User: The target is acyl-CoA reductase (LuxC) from Sphingobacteriaceae: MTTAPVILNIIFGKKPHIIRKNRNSVAVISGSETKEQLEGLGHDIFDYFGLGCRSVSKILIPKGYDVAHLFEGIASFEAIQHHHKYVNNYDYNKSLYLINRDKHYDNGFVLLKQDTRTASPLAVVFYEEYDNIADAENYLNKHAEQIQCVTSALDLQVNLPLFALGGSQCPALDDYADGVNTLEFLFANA

The starting minibinder is: DVHVFEFDEDVFLFEGSADNLMTANGSEREVQRIARFLRQNGFSAEVRPRKRGDRTHYLLIVRS

Backbone model:
């Protein structure tokens, strides 16, 4: 039995749900990424506090991948935990997963949660394991209307824009009309 | 219902076990923050230190 609705009503009943206006991006991990490439993935996930219009909210990882390696590659982004609104979302989702006994990975500032969906809550990155590259490609093509772009070190056969790890947040991203601080937007739309 | 979590900074994976004692990621500061969050939301939440060799872990005991 879960207590998630009670938590939501008390804490977020007066504040906006974390809603991303645009499609999110998906990263595909080969298992052979360098530290520099995984740091690039960190930029895909954490730049603009995870609320960029092309932020990666889901990763596809090979079966048997060691998540500790991923966490080592993104460890330099731990400063995100000093943003109160980001940490509130991390604390909320962590508490929810613990109380519901949902399996997850947690490095102290980001949660990895298995889920078939592409769009995750703030401070959460969804993941799924793949057995072979063709399965990863099939997932991406099946969900293409929900995906802004794909980042990967692999040369994938997909009907989506494909960039290197770290390439999802292009400098020319200006598709929000007012340039408002994204974390303030999170709490202004209650 | 009673949920008991033992917090250890080196633990990355929470498996979703139904065991009475479960291991989760967390520092003392984070565990105290979670406990305050839960108390503010109507749960009974208690933090107890637990010595594990040279290290101190933290038990979070939650009643709903």
């Amino acid at each position: 039995m879960t207590t998630a609705p009670v938590i939501l009503n008390i804490i977020f009943g007066k504040k906006p749900h974390i809603i991303r206006k645009n499609r999110n991006s998906v990263a595909v991990i080969s298992g052979s990424e360098t530290k520099e490439q995984l740091e690039g993935l960190g930029h895909d996930i954490f730049d603009y506090f995870g609320l960029g219009c092309r932020s990666v909210s889901k990763i596809l990882i090979p079966k048997g991948y060691d998540v500790a390696h991923l966490f080592e590659g993104i460890a330099s982004f731990e400063a995100i935990q000093h943003h109160h609104k980001y940490v509130n979302n991390y604390d909320y989702n962590k508490s929810l997963y613990l109380i519901n006994r949902d399996k997850h990975y947690d490095n102290g500032f980001v949660l990895l949660k298995q889920d078939t969906r592409t769009a995750s809550p703030l401070a959460v990155v969804f993941y799924e394991e793949y057995d072979n590259i063709a399965d990863a490609e099939n997932y991406l093509n099946k969900h293409a209307e929900q995906i802004q772009c794909v980042t990967s070190a692999l040369d994938l056969q997909v009907n989506l824009p494909l960039f290197a790890l770290g390439g999802s947040q292009c400098p020319a991203l200006d598709d929000y009309a007012d340039g408002v601080n994204t974390l303030e937007f999170l709490f202004a739309n209650a | 219902d009673v949920h008991v979590f033992e917090f250890d900074e080196d633990v990355f994976l929470f498996e979703g076990s139904a065991d009475n004692l479960m291991t989760a990621n967390g520092s003392e500061r984070e565990v105290q923050r979670i406990a305050r969050f839960l108390r503010q939301n109507g749960f009974s939440a208690e933090v107890r230190p637990r010595k594990r060799g040279d290290r101190t872990h933290y038990l979070l005991i939650v009643r709903s």

Advisor: All structures and binding effects here are predictions from modelled interfaces, not measurements.

User: What does F5L/L13V do to the binder?

Advisor: Predicted affinity falls sharply. Originally, strand residue F5 rests on the target's L98, and loop residue L13 on its K103 and Y105. The variant has no reliable docking arrangement. Both side chains shrink, possibly loosening the packing, but their effects cannot be separated. The starting design remains the baseline.

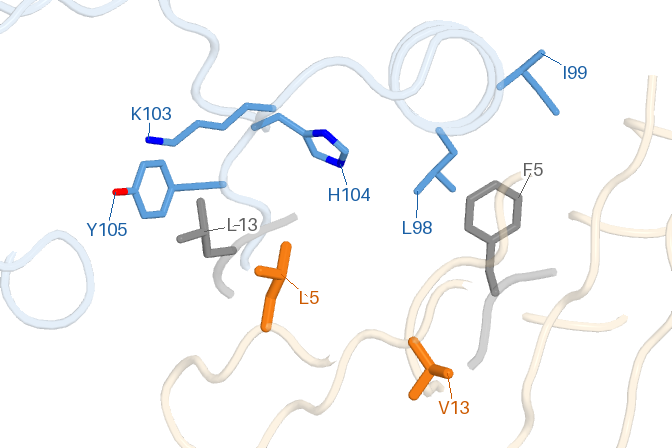
F5L/L13V overlaid on the earlier pose, with old side chains gray, new ones orange, and target residues including L98, K103 and Y105 blue. In every panel, a dashed line is a polar contact in that particular model; the discussion ignores those that don't recur across predictions.

User: What about V11Y?

Advisor: It comes out far ahead in the prediction and becomes the baseline. Either side chain at this loop position only grazes the target's D106, and the binder's F43 loses its contact with target I7, so the contacts don't explain the gain.

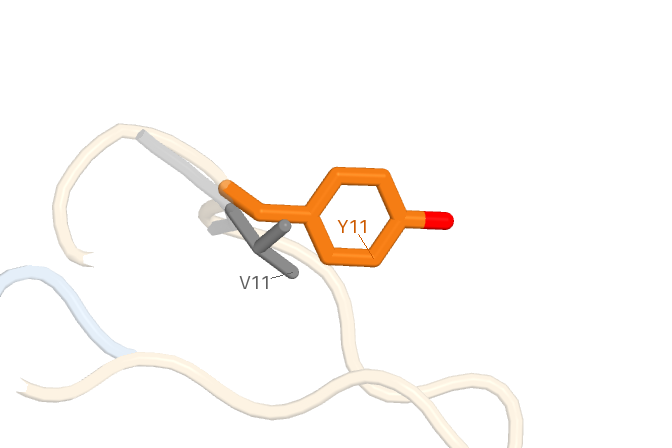
V11Y, with no target residue near enough to draw.

User: How does I34V/L38A fare?

Advisor: Computed binding goes down steeply, so the baseline stays. In the binder's first helix, I34 lies against target D91 and L38 against target I99. With both trimmed, no dependable complex emerges, perhaps because the helix needs their hydrophobic bulk to fit the target.

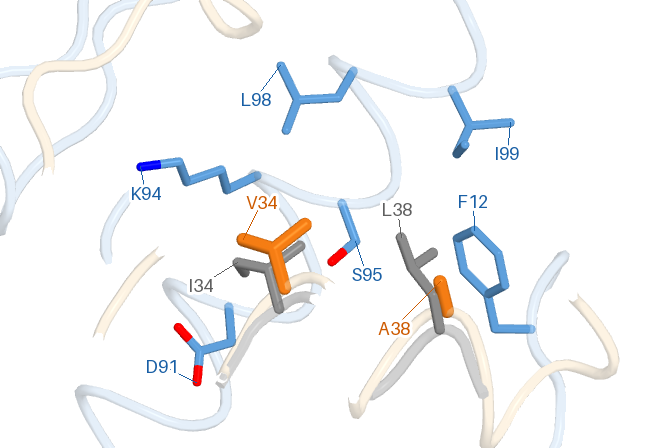
I34V/L38A overlaid on the earlier pose, near target F12, D91, K94 and I99.

User: And F7V/F12S?

Advisor: The pair scores far below the baseline and is dropped. The binder's strand residue F7 covers target L98. Its loop residue F12 nestles against target A68, F71 and N107 and forms a backbone hydrogen bond with D106. Valine and serine offer much less nonpolar surface, which may be why the variant's placement is uncertain.

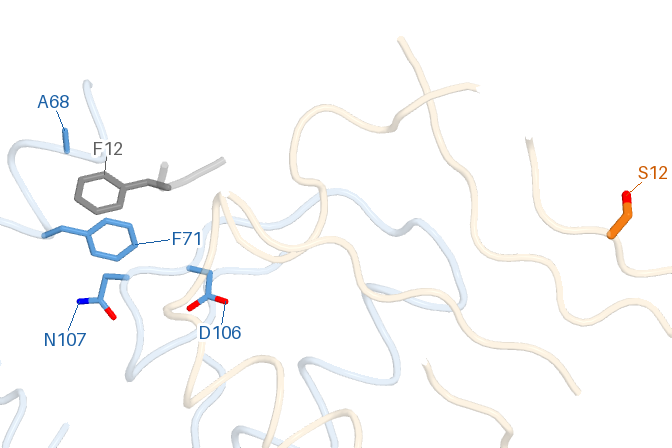
F12S from this pair, overlaid on the earlier pose beside target A68, F71, D106 and N107.

User: What happens with L13V/E30Q?

Advisor: Predicted affinity rises, and both changes join Y11 in the baseline. In the first helix, E30 only brushes target Q81, K94 and G108, whereas Q30 hydrogen-bonds to the G108 backbone. A neutral amide can both donate and accept hydrogen bonds, which may suit this spot. V13 keeps target Y105 but lets go of K103, which now forms a salt bridge with binder E15.

Neither change can be credited alone. Still, valine's tolerance here points toward F5L as the trouble in the first step, though the background differs.

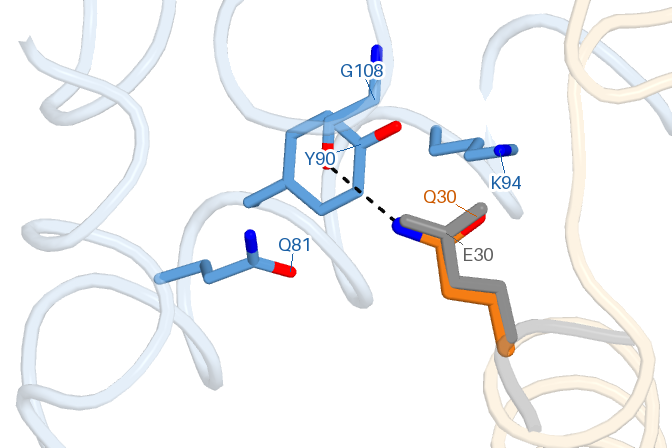
E30Q beside target Q81, Y90, K94 and G108.

User: How about V13M/D19E?

Advisor: This variant is predicted to bind much worse and is set aside. In the baseline's loop, V13 sits against target Y105 and D19 just skims target R101. With both lengthened, no convincing bound arrangement appears, and those contacts don't reveal which change is responsible.

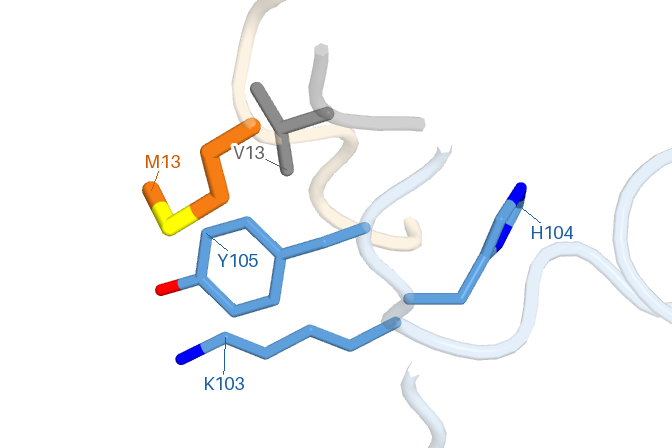
V13M beside target K103, H104 and Y105.

User: What does D10R do?

Advisor: It comes out far behind in the prediction, leaving the baseline in place. Loop residue D10 has no lasting contact with the target, yet the arginine variant cannot be placed reliably. Reversing the charge might disturb the loop, but the contacts offer no explanation.

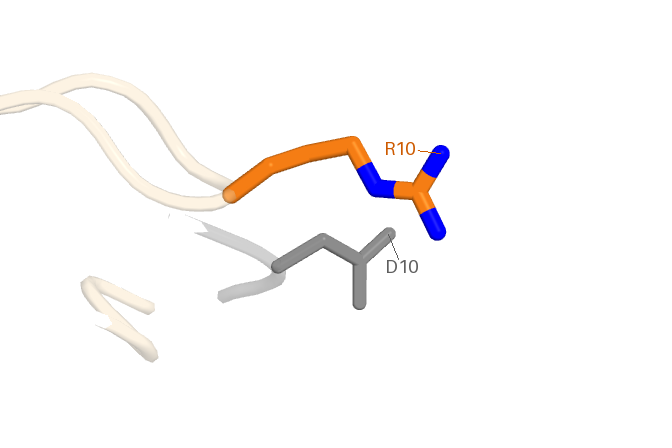
D10R, with no target residue within drawing range.

User: And F12S/F14M?

Advisor: Computed binding drops heavily, so neither is kept. Binder F14 fits among target L98, R101, D102 and H104, with a backbone hydrogen bond to H104. Together, binder F12 and F14 hold the loop along the target's own loop. Without their rings the docking is uncertain, plausibly because packing supports that backbone pairing.

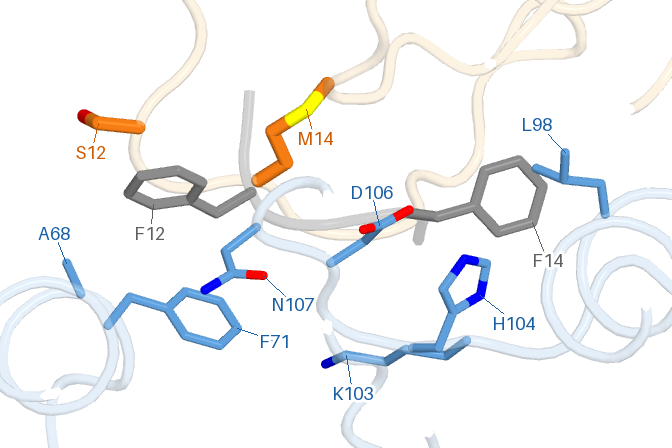
F12S/F14M overlaid on the earlier pose, near target A68, F71, L98 and H104.

User: What about F12H/F14L at the same positions?

Advisor: This also scores far below the baseline, which stands. No trustworthy arrangement replaces the phenylalanines' contacts around target F71 and L98. Histidine keeps a ring but is more polar, and leucine stays hydrophobic but is not flat. Either mismatch could matter.

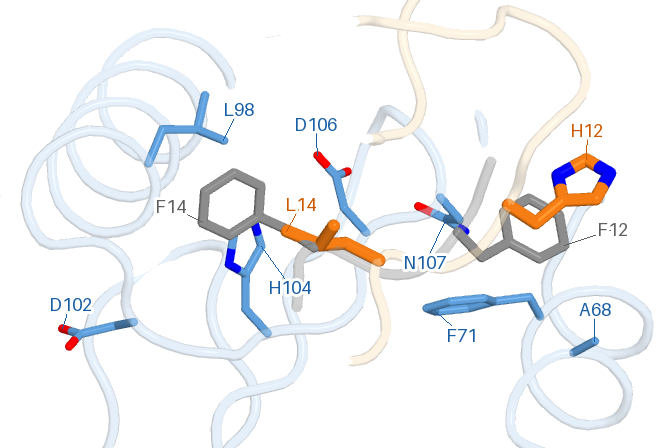
F12H/F14L beside target A68, F71, L98 and H104.

User: How does N25H/F43L turn out?

Advisor: Predicted affinity falls a long way, and the pair is discarded. N25, in the binder's second strand, hydrogen-bonds through its backbone to target K94 and also bonds to the backbones of D106 and G108. Loop residue F43 leans on target L8. The variant finds no clear seat. Histidine may not reproduce the compact amide's geometry, though the smaller leucine could also contribute.

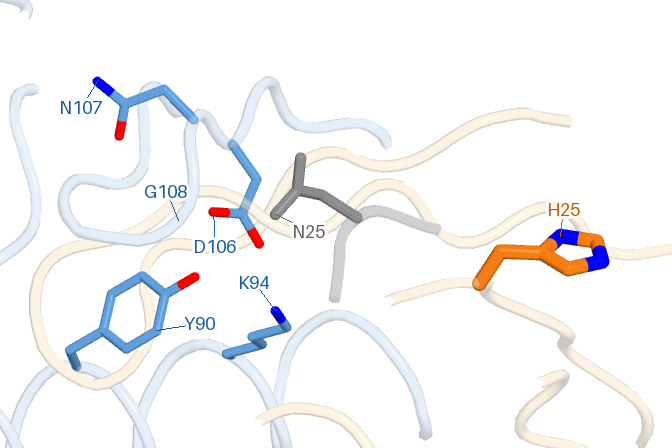
N25H overlaid on the earlier pose, near target K94, D106 and G108.

User: What does F12S do by itself?

Advisor: It is predicted to bind far worse, so phenylalanine stays. Serine alone leaves the complex poorly defined. It could in principle keep the backbone bond to target D106, so the likelier problem is losing the ring against target A68 and F71. This could account for both earlier pairs containing F12S, without clearing their other changes.

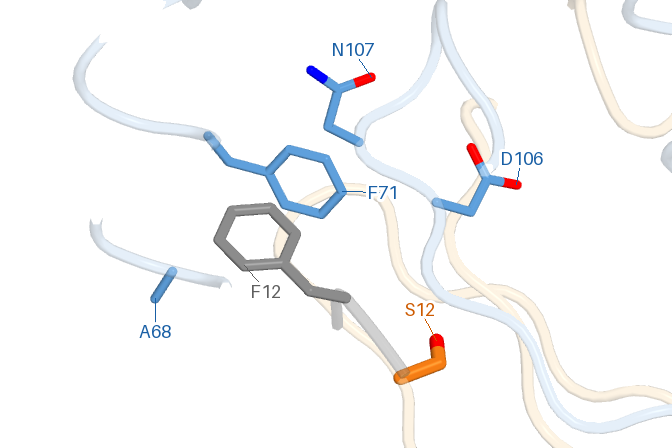
F12S alone, overlaid on the earlier pose beside target A68, F71, D106 and N107.

User: And D10R/F14M?

Advisor: Computed binding goes down, and the baseline holds. Like D10, R10 makes no persistent target contact, while M14 keeps F14's neighbours and its backbone bond to target H104. Binder V13 and V62 gain contacts with target K103 and I99, respectively. However, the E15 salt bridge disappears, as do backbone hydrogen bonds from binder S17 and A18 to target R101, suggesting a looser loop. Why the pair suffers less than D10R alone is unclear.

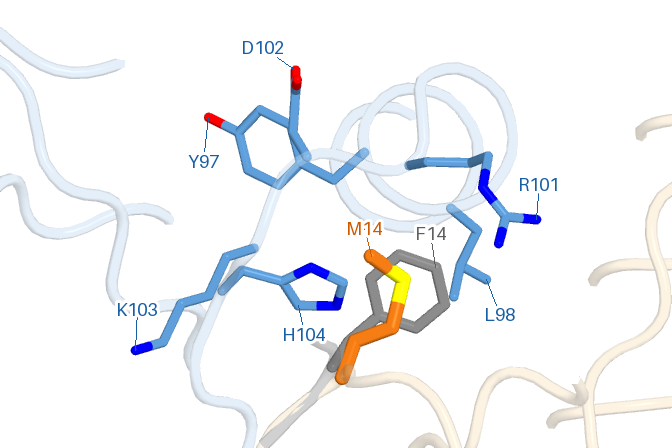
F14M from D10R/F14M, beside target L98, R101, D102 and H104.

User: What is the effect of T23S?

Advisor: Predicted affinity is essentially unchanged, and the baseline keeps T23. Neither residue in this second-strand position steadily engages the target, so the lost methyl group seems unimportant.

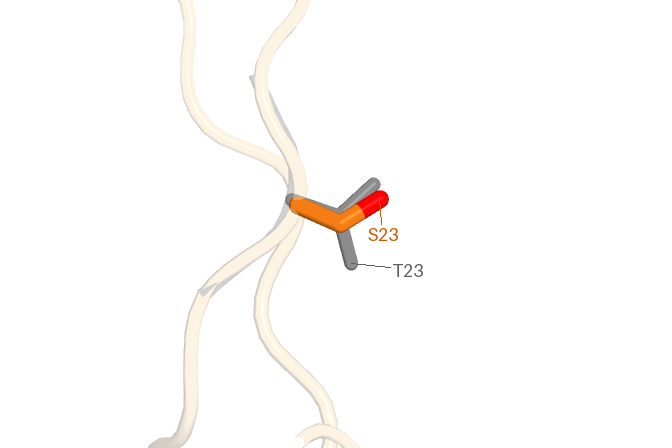
T23S, with no target residue close enough to show.

User: How about F14M/A18G?

Advisor: It comes out well behind in the prediction and is not adopted. The binder shifts, and M14 keeps target R101 and H104 but loses L98 and D102. Target R101 loses its hydrogen bonds with the backbone at binder positions 17 and 18, along with its packing against binder M22. Glycine's flexibility may loosen the loop, although those bonds also vanish in D10R/F14M, so methionine may share responsibility.

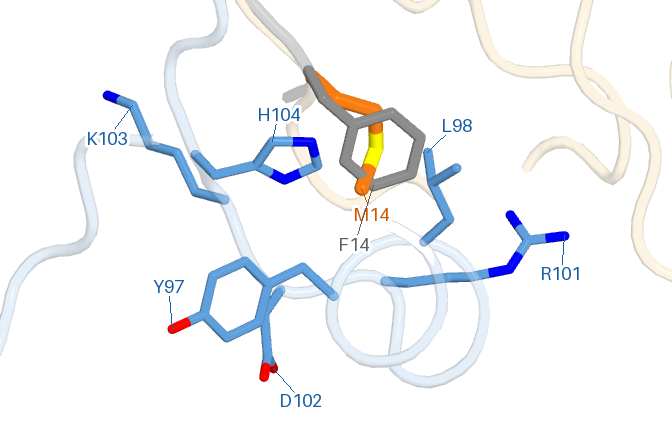
F14M from F14M/A18G, beside target L98, R101, D102 and H104.

User: And E15R/Q30G?

Advisor: The variant scores far below the baseline, with no credible docking, and is dropped. Arginine puts a positive charge where E15 pairs with target K103. Glycine removes the amide that reaches target G108 and tends to destabilize helices. Either could explain the loss.

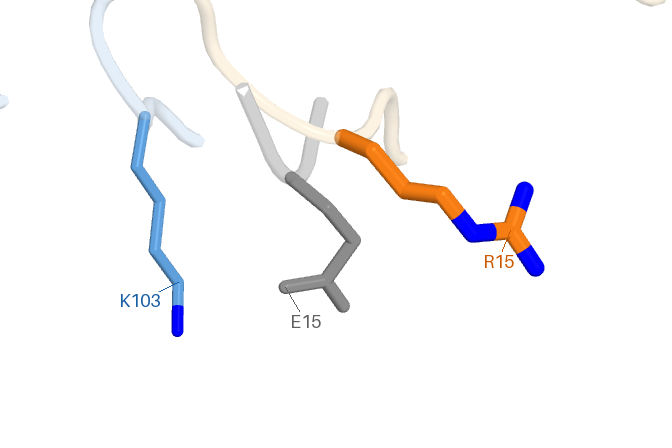
E15R overlaid on the earlier pose, beside target K103.

User: Which design is best overall?

Advisor: V11Y/L13V/E30Q, which has a confidently modelled interface and is predicted to bind far better than the start: DVHVFEFDEDYFVFEGSADNLMTANGSERQVQRIARFLRQNGFSAEVRPRKRGDRTHYLLIVRS

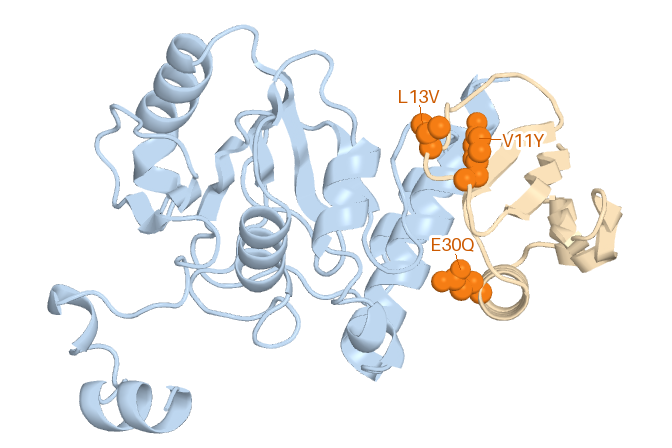
The final complex, with the target pale blue, the binder pale orange and the changed side chains as orange spheres.

User: What does this target want from a binder?

Advisor: The predictions favor a loop whose backbone pairs with target H104 and D106, with phenylalanines at binder positions 12 and 14. The case is clearest for binder F12, against target A68 and F71, since F14 only changes alongside other residues.

Around target L98 and I99, the favored design keeps bulky hydrophobic F5, F7 and L38, while its I34 and F37 cover the nearby target helix. Its polar contacts come from the amides N25 and Q30 at the target's D106 to G108 backbone, acidic E15 at target K103, basic R33 at target D91, and the backbone of S17 and A18 at target R101. Tyrosine is preferred at binder position 11 for unexplained reasons, and position 23 tolerates serine.

The predictions argue against serine at binder position 12 and arginine at 10. On evidence from paired changes, they also discourage shrinking the hydrophobic contacts, replacing N25 with histidine, placing a positive charge opposite target K103, or putting glycine at binder positions 18 or 30.